User: The target is a nitrate reductase component from Symbiobacterium.

Target sequence: MVISGLVFQCDPARVEAVAARLAGVPGLSDITPGGRPGYLVGVLESPGTEASVRTLDHLRAIPGVYSVLPAYIQSVEEDRT

Starting minibinder: SKDPSIKKVVMEKKSEDIYVVRFYMEDENGNLVEVAEFELDKKDRKNNDVIWLNTEVLKKLDPEELEKVKREIINYTKKVLRKFLLELQ

This is the structural model for those sequences.
């Protein structure tokens, strides 16, 4: 399980439409306007690194999204040795 | 405990840029036991892995109970990360 903190830079004119589109993305939650026009933040939960990368690629392809930066990356792995 | 869940979460400031989040459950006697933690470093934001502690409380959980506890930790972690992301903006 990988938890990623994401920063979205979007076209300011499309940011609400982007946020609505993001609400339907599996594993993505807590979509919130950033402090600057066109910015959103969100949290992505993925089963692993490969799934996280695939989801990031899909997010970057959404119309109106200029960039997606994984600013925080956390592995939530149990070790019960 | 008759209902295994996270009973307490403590966020501790270790230094100017470093916070530790510690997760506690109760043992059979009602004592709080730390079961997991993670460190959040505002300058090195890619090294935040959750560390699970090797405790008897965790060893006694069946798979469903463990998944419940994991989910509680994940949910709290999401809130912390979102808070720190918003502070960076």
């Amino acid at each position: 399980m990988v938890i990623s903190g994401l920063v979205f830079q979007c076209d300011p004119a499309r940011v609400e439409a982007v946020a609505a589109r993001l609400a339907g993305v599996p594993g993505l939650s807590d979509i919130t306007p950033g402090g600057r026009p066109g910015y959103l933040v969100g949290v992505l939960e993925s089963p692993g690194t490969e799934a996280s990368v695939r989801t990031l690629d899909h997010l970057r392809a959404i119309p109106g999204v200029y960039s997606v930066l994984p600013a925080y990356i956390q592995s939530v792995e149990e070790d019960r040795t | 405990s008759k209902d295994p869940s996270i009973k307490k979460v403590v966020m501790e400031k270790k230094s100017e840029d470093i916070y530790v989040v510690r997760f506690y459950m109760e043992d059979e006697n009602g004592n709080l036991v730390e079961v997991a933690e993670f460190e959040l470093d505002k300058k090195d934001r890619k090294n935040n892995d959750v560390i699970w502690l090797n405790t008897e409380v965790l060893k006694k959980l069946d798979p469903e109970e463990l998944e419940k506890v994991k989910r509680e930790i994940i949910n709290y972690t999401k809130k912390v990360l979102r808070k720190f992301l918003l502070e960076l903006q």

Reply: All structures and outcomes here come from comparing computer predictions of the interface, not from measurements.

User: Should the binder edits K46I and R71N be avoided?

Reply: As a pair, yes: predicted binding drops sharply, so the starting design remains the running best. Binder K46, in a loop, has no steady contact, while R71 on helix 2 forms a salt bridge with target E45. Uncharged asparagine cannot keep that bridge, a plausible cause, but the variant has no reliable pose to inspect.

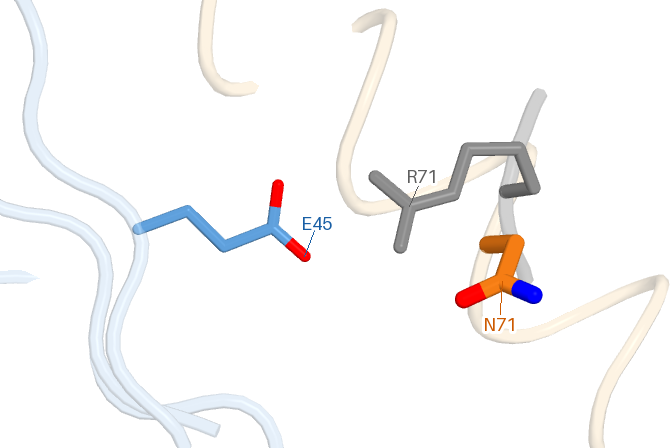
R71N beside target E45, with the old side chain gray, the new one orange and target residues blue. Each close-up shows one of several predicted models, with close polar atoms joined by dashes; some don't hold up in repeat predictions, and the text doesn't count them.

User: Does K78A with L86T raise, lower or preserve binding?

Reply: It lowers predicted binding greatly, and neither edit is kept. On binder helix 2, K78 lies against target V43 and pairs with E45, while L86 touches target T32 and V41. The variant cannot be placed with confidence, perhaps because it gives up both a charge pair and nonpolar surface.

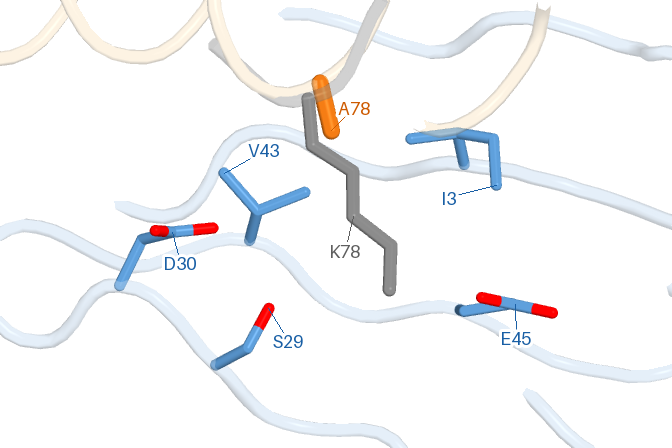
K78A laid onto the earlier pose, with target I3, S29, D30, V43 and E45.

User: Choose one label for N47S: beneficial, detrimental or neutral.

Reply: Beneficial in the prediction, making this the running best. Binder N47 has no steady contact, whereas serine at this loop position rests on target Y72 and hydrogen bonds to Q74 and the backbone of Y72 and I73. Binder R45 also gains a backbone bond with target Y72, although binder N48 loses its bond to target Q74. The smaller side chain may let the loop settle closer.

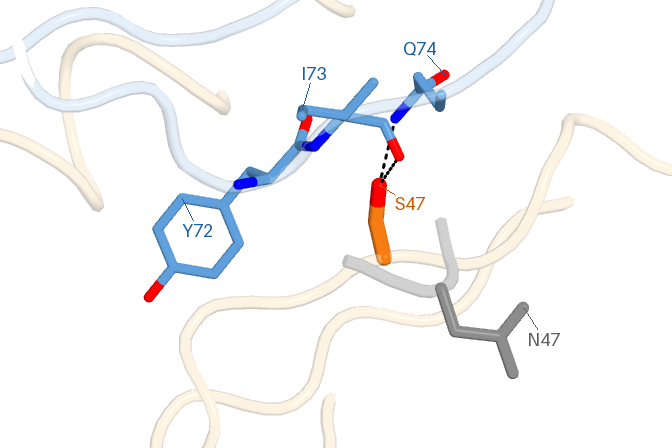
N47S with target Y72, I73 and Q74.

User: Should I avoid N48D with D49G?

Reply: No, the pair boosts predicted binding and joins the running best. Binder N48 only grazes target Q74, while D48 sits against target I73. On binder strand 4, D49 hydrogen bonds to the backbone of target S75, while G49 pairs backbone to backbone with both I73 and S75. Better strand pairing may outweigh the hydrogen bonds that binder S47 loses, though neither edit can be credited alone.

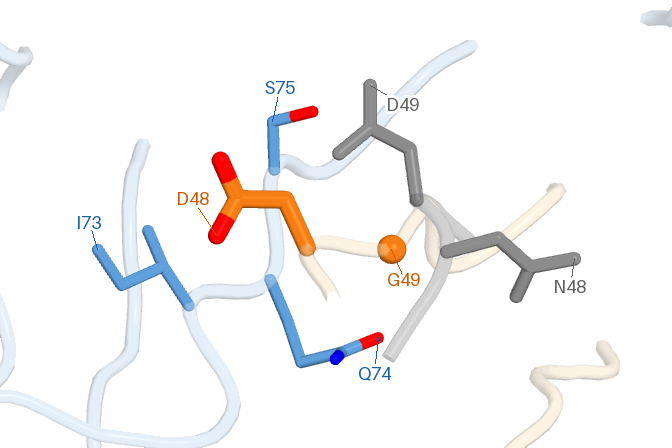
D49G and N48D with target I73, Q74 and S75.

User: Indicate whether R45L, I74F and R82H together raise, lower or preserve binding.

Reply: They lower modelled binding steeply and are discarded. Binder R45 touches target L69, A71 and Y72, but L45 touches only Y72 and lacks the backbone bond. Binder F74 adds target V76 to its contacts with M1 and I3, and binder H82 keeps target D30 and T32 while adding V43. Binder K42 and D48 also lose contacts, so a loosened loop may be the cost.

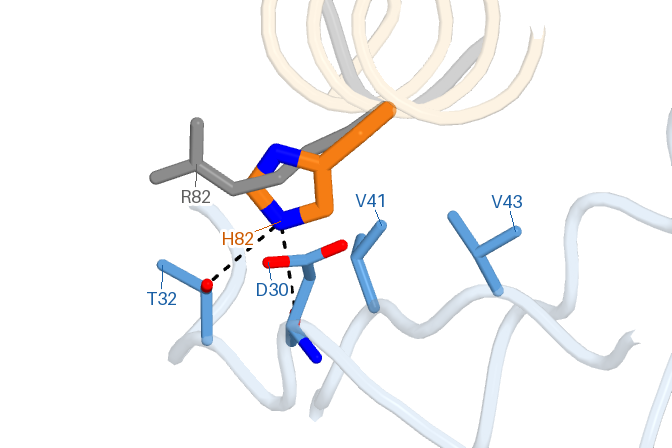
R82H with target D30, T32, V41 and V43.

User: Is R45L alone beneficial, detrimental or neutral?

Reply: Strongly detrimental in the prediction, so the running best keeps R45. No dependable pose emerges. Arginine's long reach across target L69, A71 and Y72 may help hold the binder loop in this version of the design.

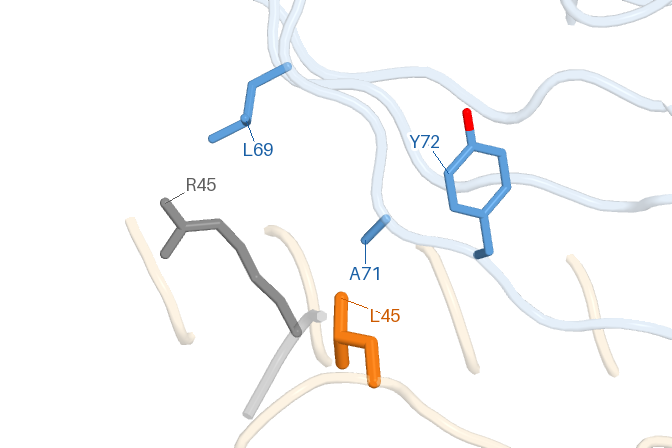
R45L with target L69, A71 and Y72.

User: Should K46V be avoided?

Reply: Not necessarily; predicted binding is about the same, and the running best keeps K46. The lysine has no steady contact, and valine merely brushes target L69, P70 and A71. Nearby changes seem to cancel: binder S47 gains a backbone bond with target A71, for instance, while binder K42 and R45 lose their bonds to target Y72.

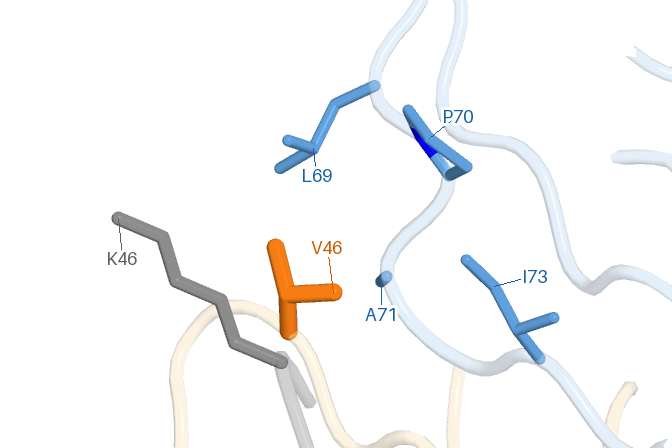
K46V with target L69, P70, A71 and I73.

User: Does R45L with E56K raise, lower or preserve binding?

Reply: It raises predicted binding, and both edits enter the running best. Binder L45 gives up target L69 but retains A71, Y72 and the backbone bond. On binder helix 1, E56 has no steady contact, while K56 just reaches target D79. A positive charge may suit that acidic stretch. Since R45L alone fares badly, E56K makes the difference here, though so faint a contact hardly explains it.

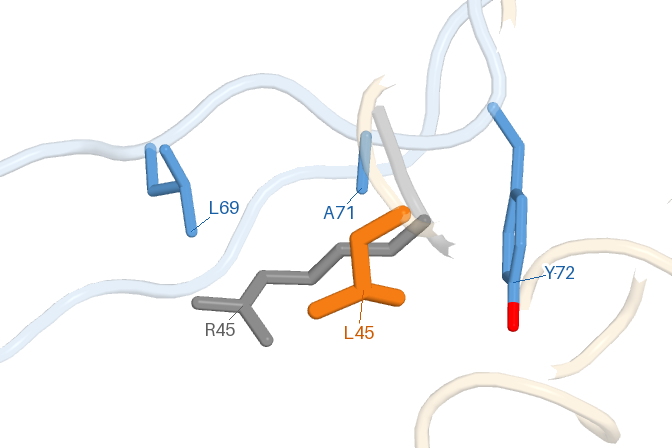
R45L, in the variant with E56K, beside target L69, A71 and Y72.

User: Which label fits D41L with L53G: beneficial, detrimental or neutral?

Reply: Detrimental, by a wide predicted margin, so both are dropped. Binder position 41 loses a faint contact with target Y72. Binder L53 lies against target V76 and pairs with the backbone of E77 and D79, whereas G53 pairs with target I73 and S75 in a shifted pose. Flexible glycine, with no side chain to anchor it, may let the strand slip out of register.

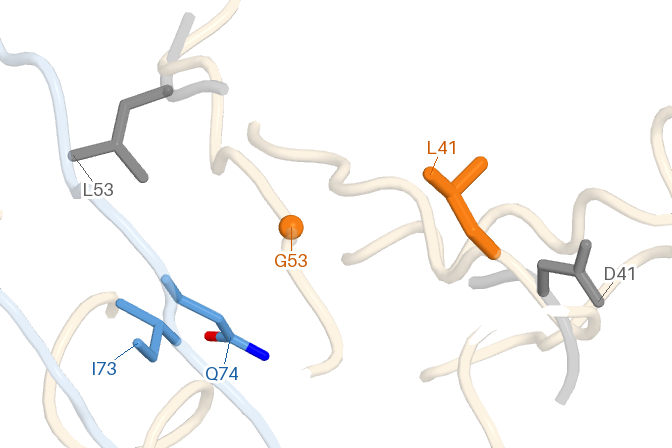
L53G and D41L with target I73 and Q74, the old binder laid onto the new pose.

User: Should the combination of E37D, L81M and L88A be avoided?

Reply: No, it boosts computed binding and becomes the running best. Binder D37 preserves the salt bridge to target R80. Binder M81 keeps target I3, S4 and Y72 but releases Q74, and binder A88 gives up a marginal touch on target Y72. Elsewhere, binder D41 gains a hydrogen bond to target Y72, and binder L53 reaches target E78. Flexible methionine may improve the fit, but the contacts single out no edit.

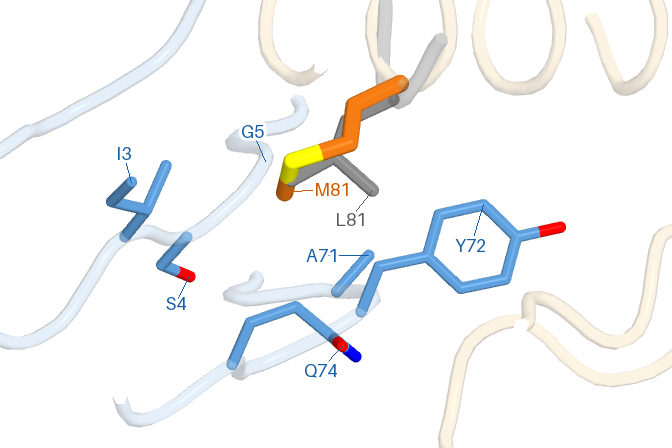
L81M with target I3, S4, G5, A71, Y72 and Q74.

User: Do M81K and L85T raise, lower or preserve binding?

Reply: They lower predicted binding severely, leaving the running best unchanged. Binder K81 loses target I3 and S4, keeping only Y72. Binder L85 covers target G5, V41 and Y72, but T85 reaches only V41. Binder L40, D41 and K42 also lose contacts with target Y72. This largely nonpolar patch probably suits neither a charge nor a short polar side chain.

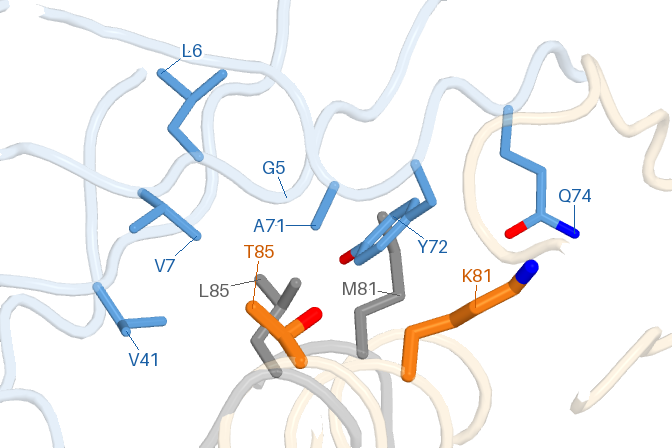
L85T and M81K with target G5, L6, V7, V41, A71, Y72 and Q74.

User: Choose a label for L53M, F84M and L86I together: beneficial, detrimental or neutral.

Reply: Detrimental, with a large predicted loss, so none is kept. Binder M53 retains leucine's contacts along target V76 to D79, and binder M84 still meets target Y72. Binder I86 keeps target T32 but loses V41. Losing an aromatic ring or changing side-chain shape could matter, but these modest contact changes do not explain so large a drop.

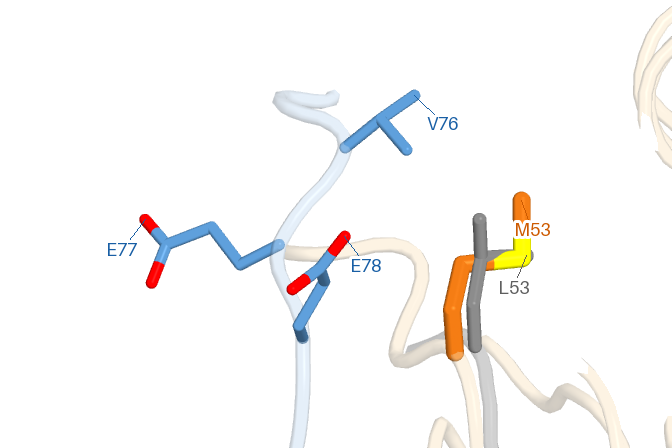
L53M with target V76, E77 and E78.

User: Should I avoid combining D48N, G49T and R71F?

Reply: Yes, expected binding falls far below the running best, which stands. Before the edits, binder D48 touches target I73, binder G49 pairs with target I73 and S75, and binder R71 bridges to target E45. Threonine may crowd the strand pairing, and phenylalanine cannot form a salt bridge, but the variant's placement is too uncertain to show what happens.

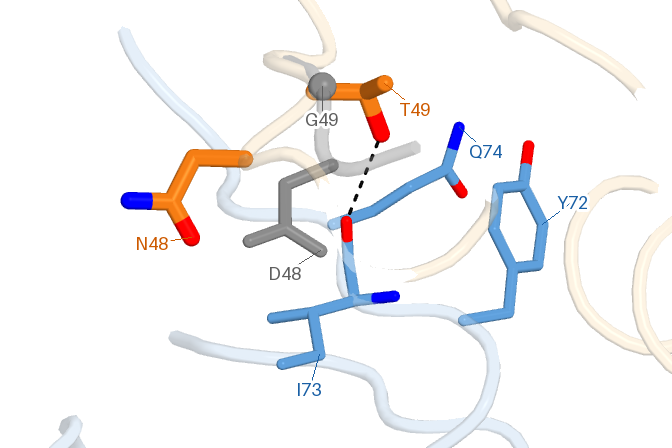
G49T and D48N with target Y72, I73 and Q74.

User: Indicate whether R82N with L85H raises, lowers or preserves binding.

Reply: It lowers modelled binding greatly and is not carried forward. Binder R82 rests on target D30 and hydrogen bonds to T32, whereas N82 makes only glancing contacts. The pose shifts, with binder H85 meeting target V7 and A71 in place of G5, V41 and Y72. As with threonine, a more polar residue at 85 may fit poorly, though neither edit is seen alone.

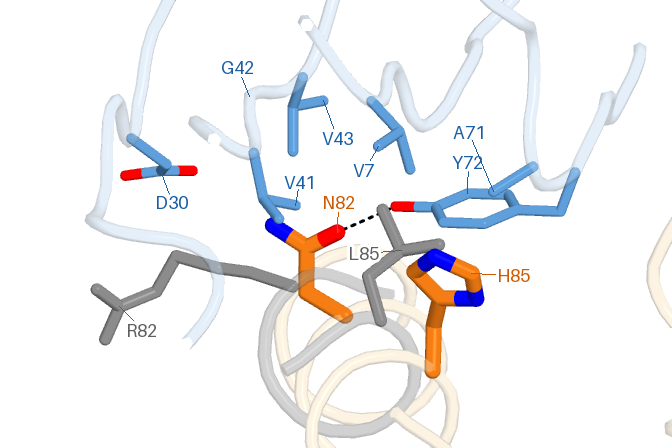
L85H and R82N with target V7, D30, V41, G42, V43, A71 and Y72.

User: Is D44Y with M81L beneficial, detrimental or neutral?

Reply: Detrimental: predicted binding falls, and the running best stays. Binder position 44 only skims target Y72 with either residue. Restoring binder L81 trades target S4 for Q74, while binder K42 and L45 lose their hydrogen bonds to target Y72. This fits a preference for methionine at 81, but D44Y could also be responsible.

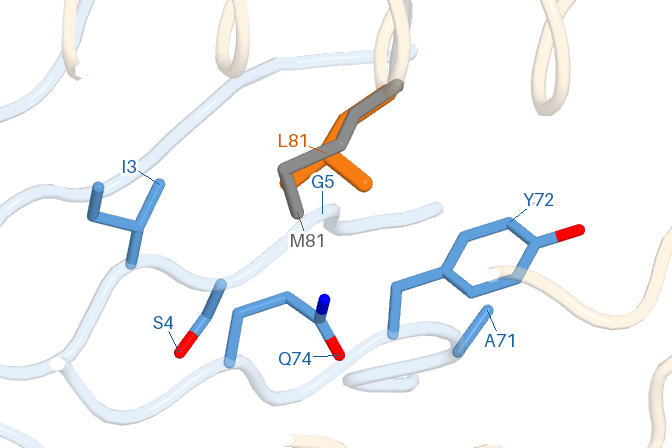
M81L with target I3, S4, G5, A71, Y72 and Q74.

User: Should E39R, K42R and I74A together be avoided?

Reply: Yes, predicted binding drops heavily, and none is kept. In the running best, binder E39 grazes target Q74, the backbone of binder K42 bonds to target Y72, and binder I74 nestles against target M1 and I3. Alanine would remove much of that nonpolar packing, but with three edits and no trustworthy pose, the cause remains uncertain.

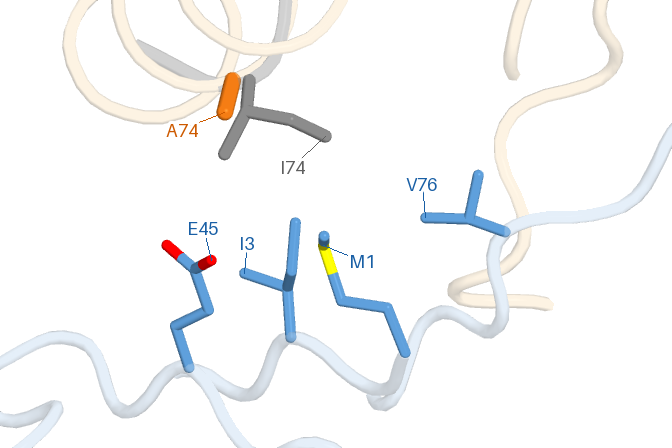
I74A laid onto the earlier pose, with target M1, I3, E45 and V76.

User: Which design is best overall?

Reply: The one carrying E37D, R45L, N47S, N48D, D49G, E56K, L81M and L88A. It is predicted to bind far better than the start, with a confidently modelled interface.

Final sequence: SKDPSIKKVVMEKKSEDIYVVRFYMEDENGNLVEVADFELDKKDLKSDGVIWLNTKVLKKLDPEELEKVKREIINYTKKVMRKFLLEAQ

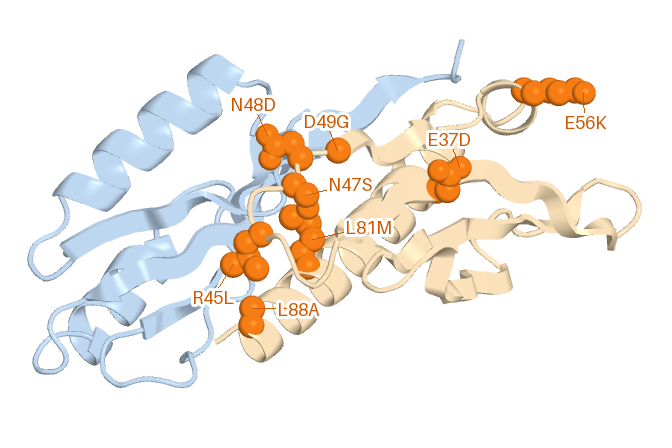
The final complex, with the target pale blue, the binder pale orange and side chains that differ from the start as orange spheres.

User: What does this target want from a binder?

Reply: The predictions favor a binder strand whose G49, I51 and L53 pair with the target backbone from I73 to D79, preceded by a loop with a small serine at 47. They also favor surrounding target Y72 with nonpolar side chains at binder positions 40, 81, 84 and 85, while binder I74, M81, L85 and L86 cover target M1, I3 and V41.

Around that core, they favor complementary polar groups: binder R71 and K78 for target E45, binder D37 for target R80, and binder R82 for target T32. Leucine at binder position 45 is favored only alongside K56.

Judging mostly from combined edits, the predictions argue against glycine at binder position 53, shrinking 74, putting polar residues at 81 or 85, and removing the positive charges facing target E45.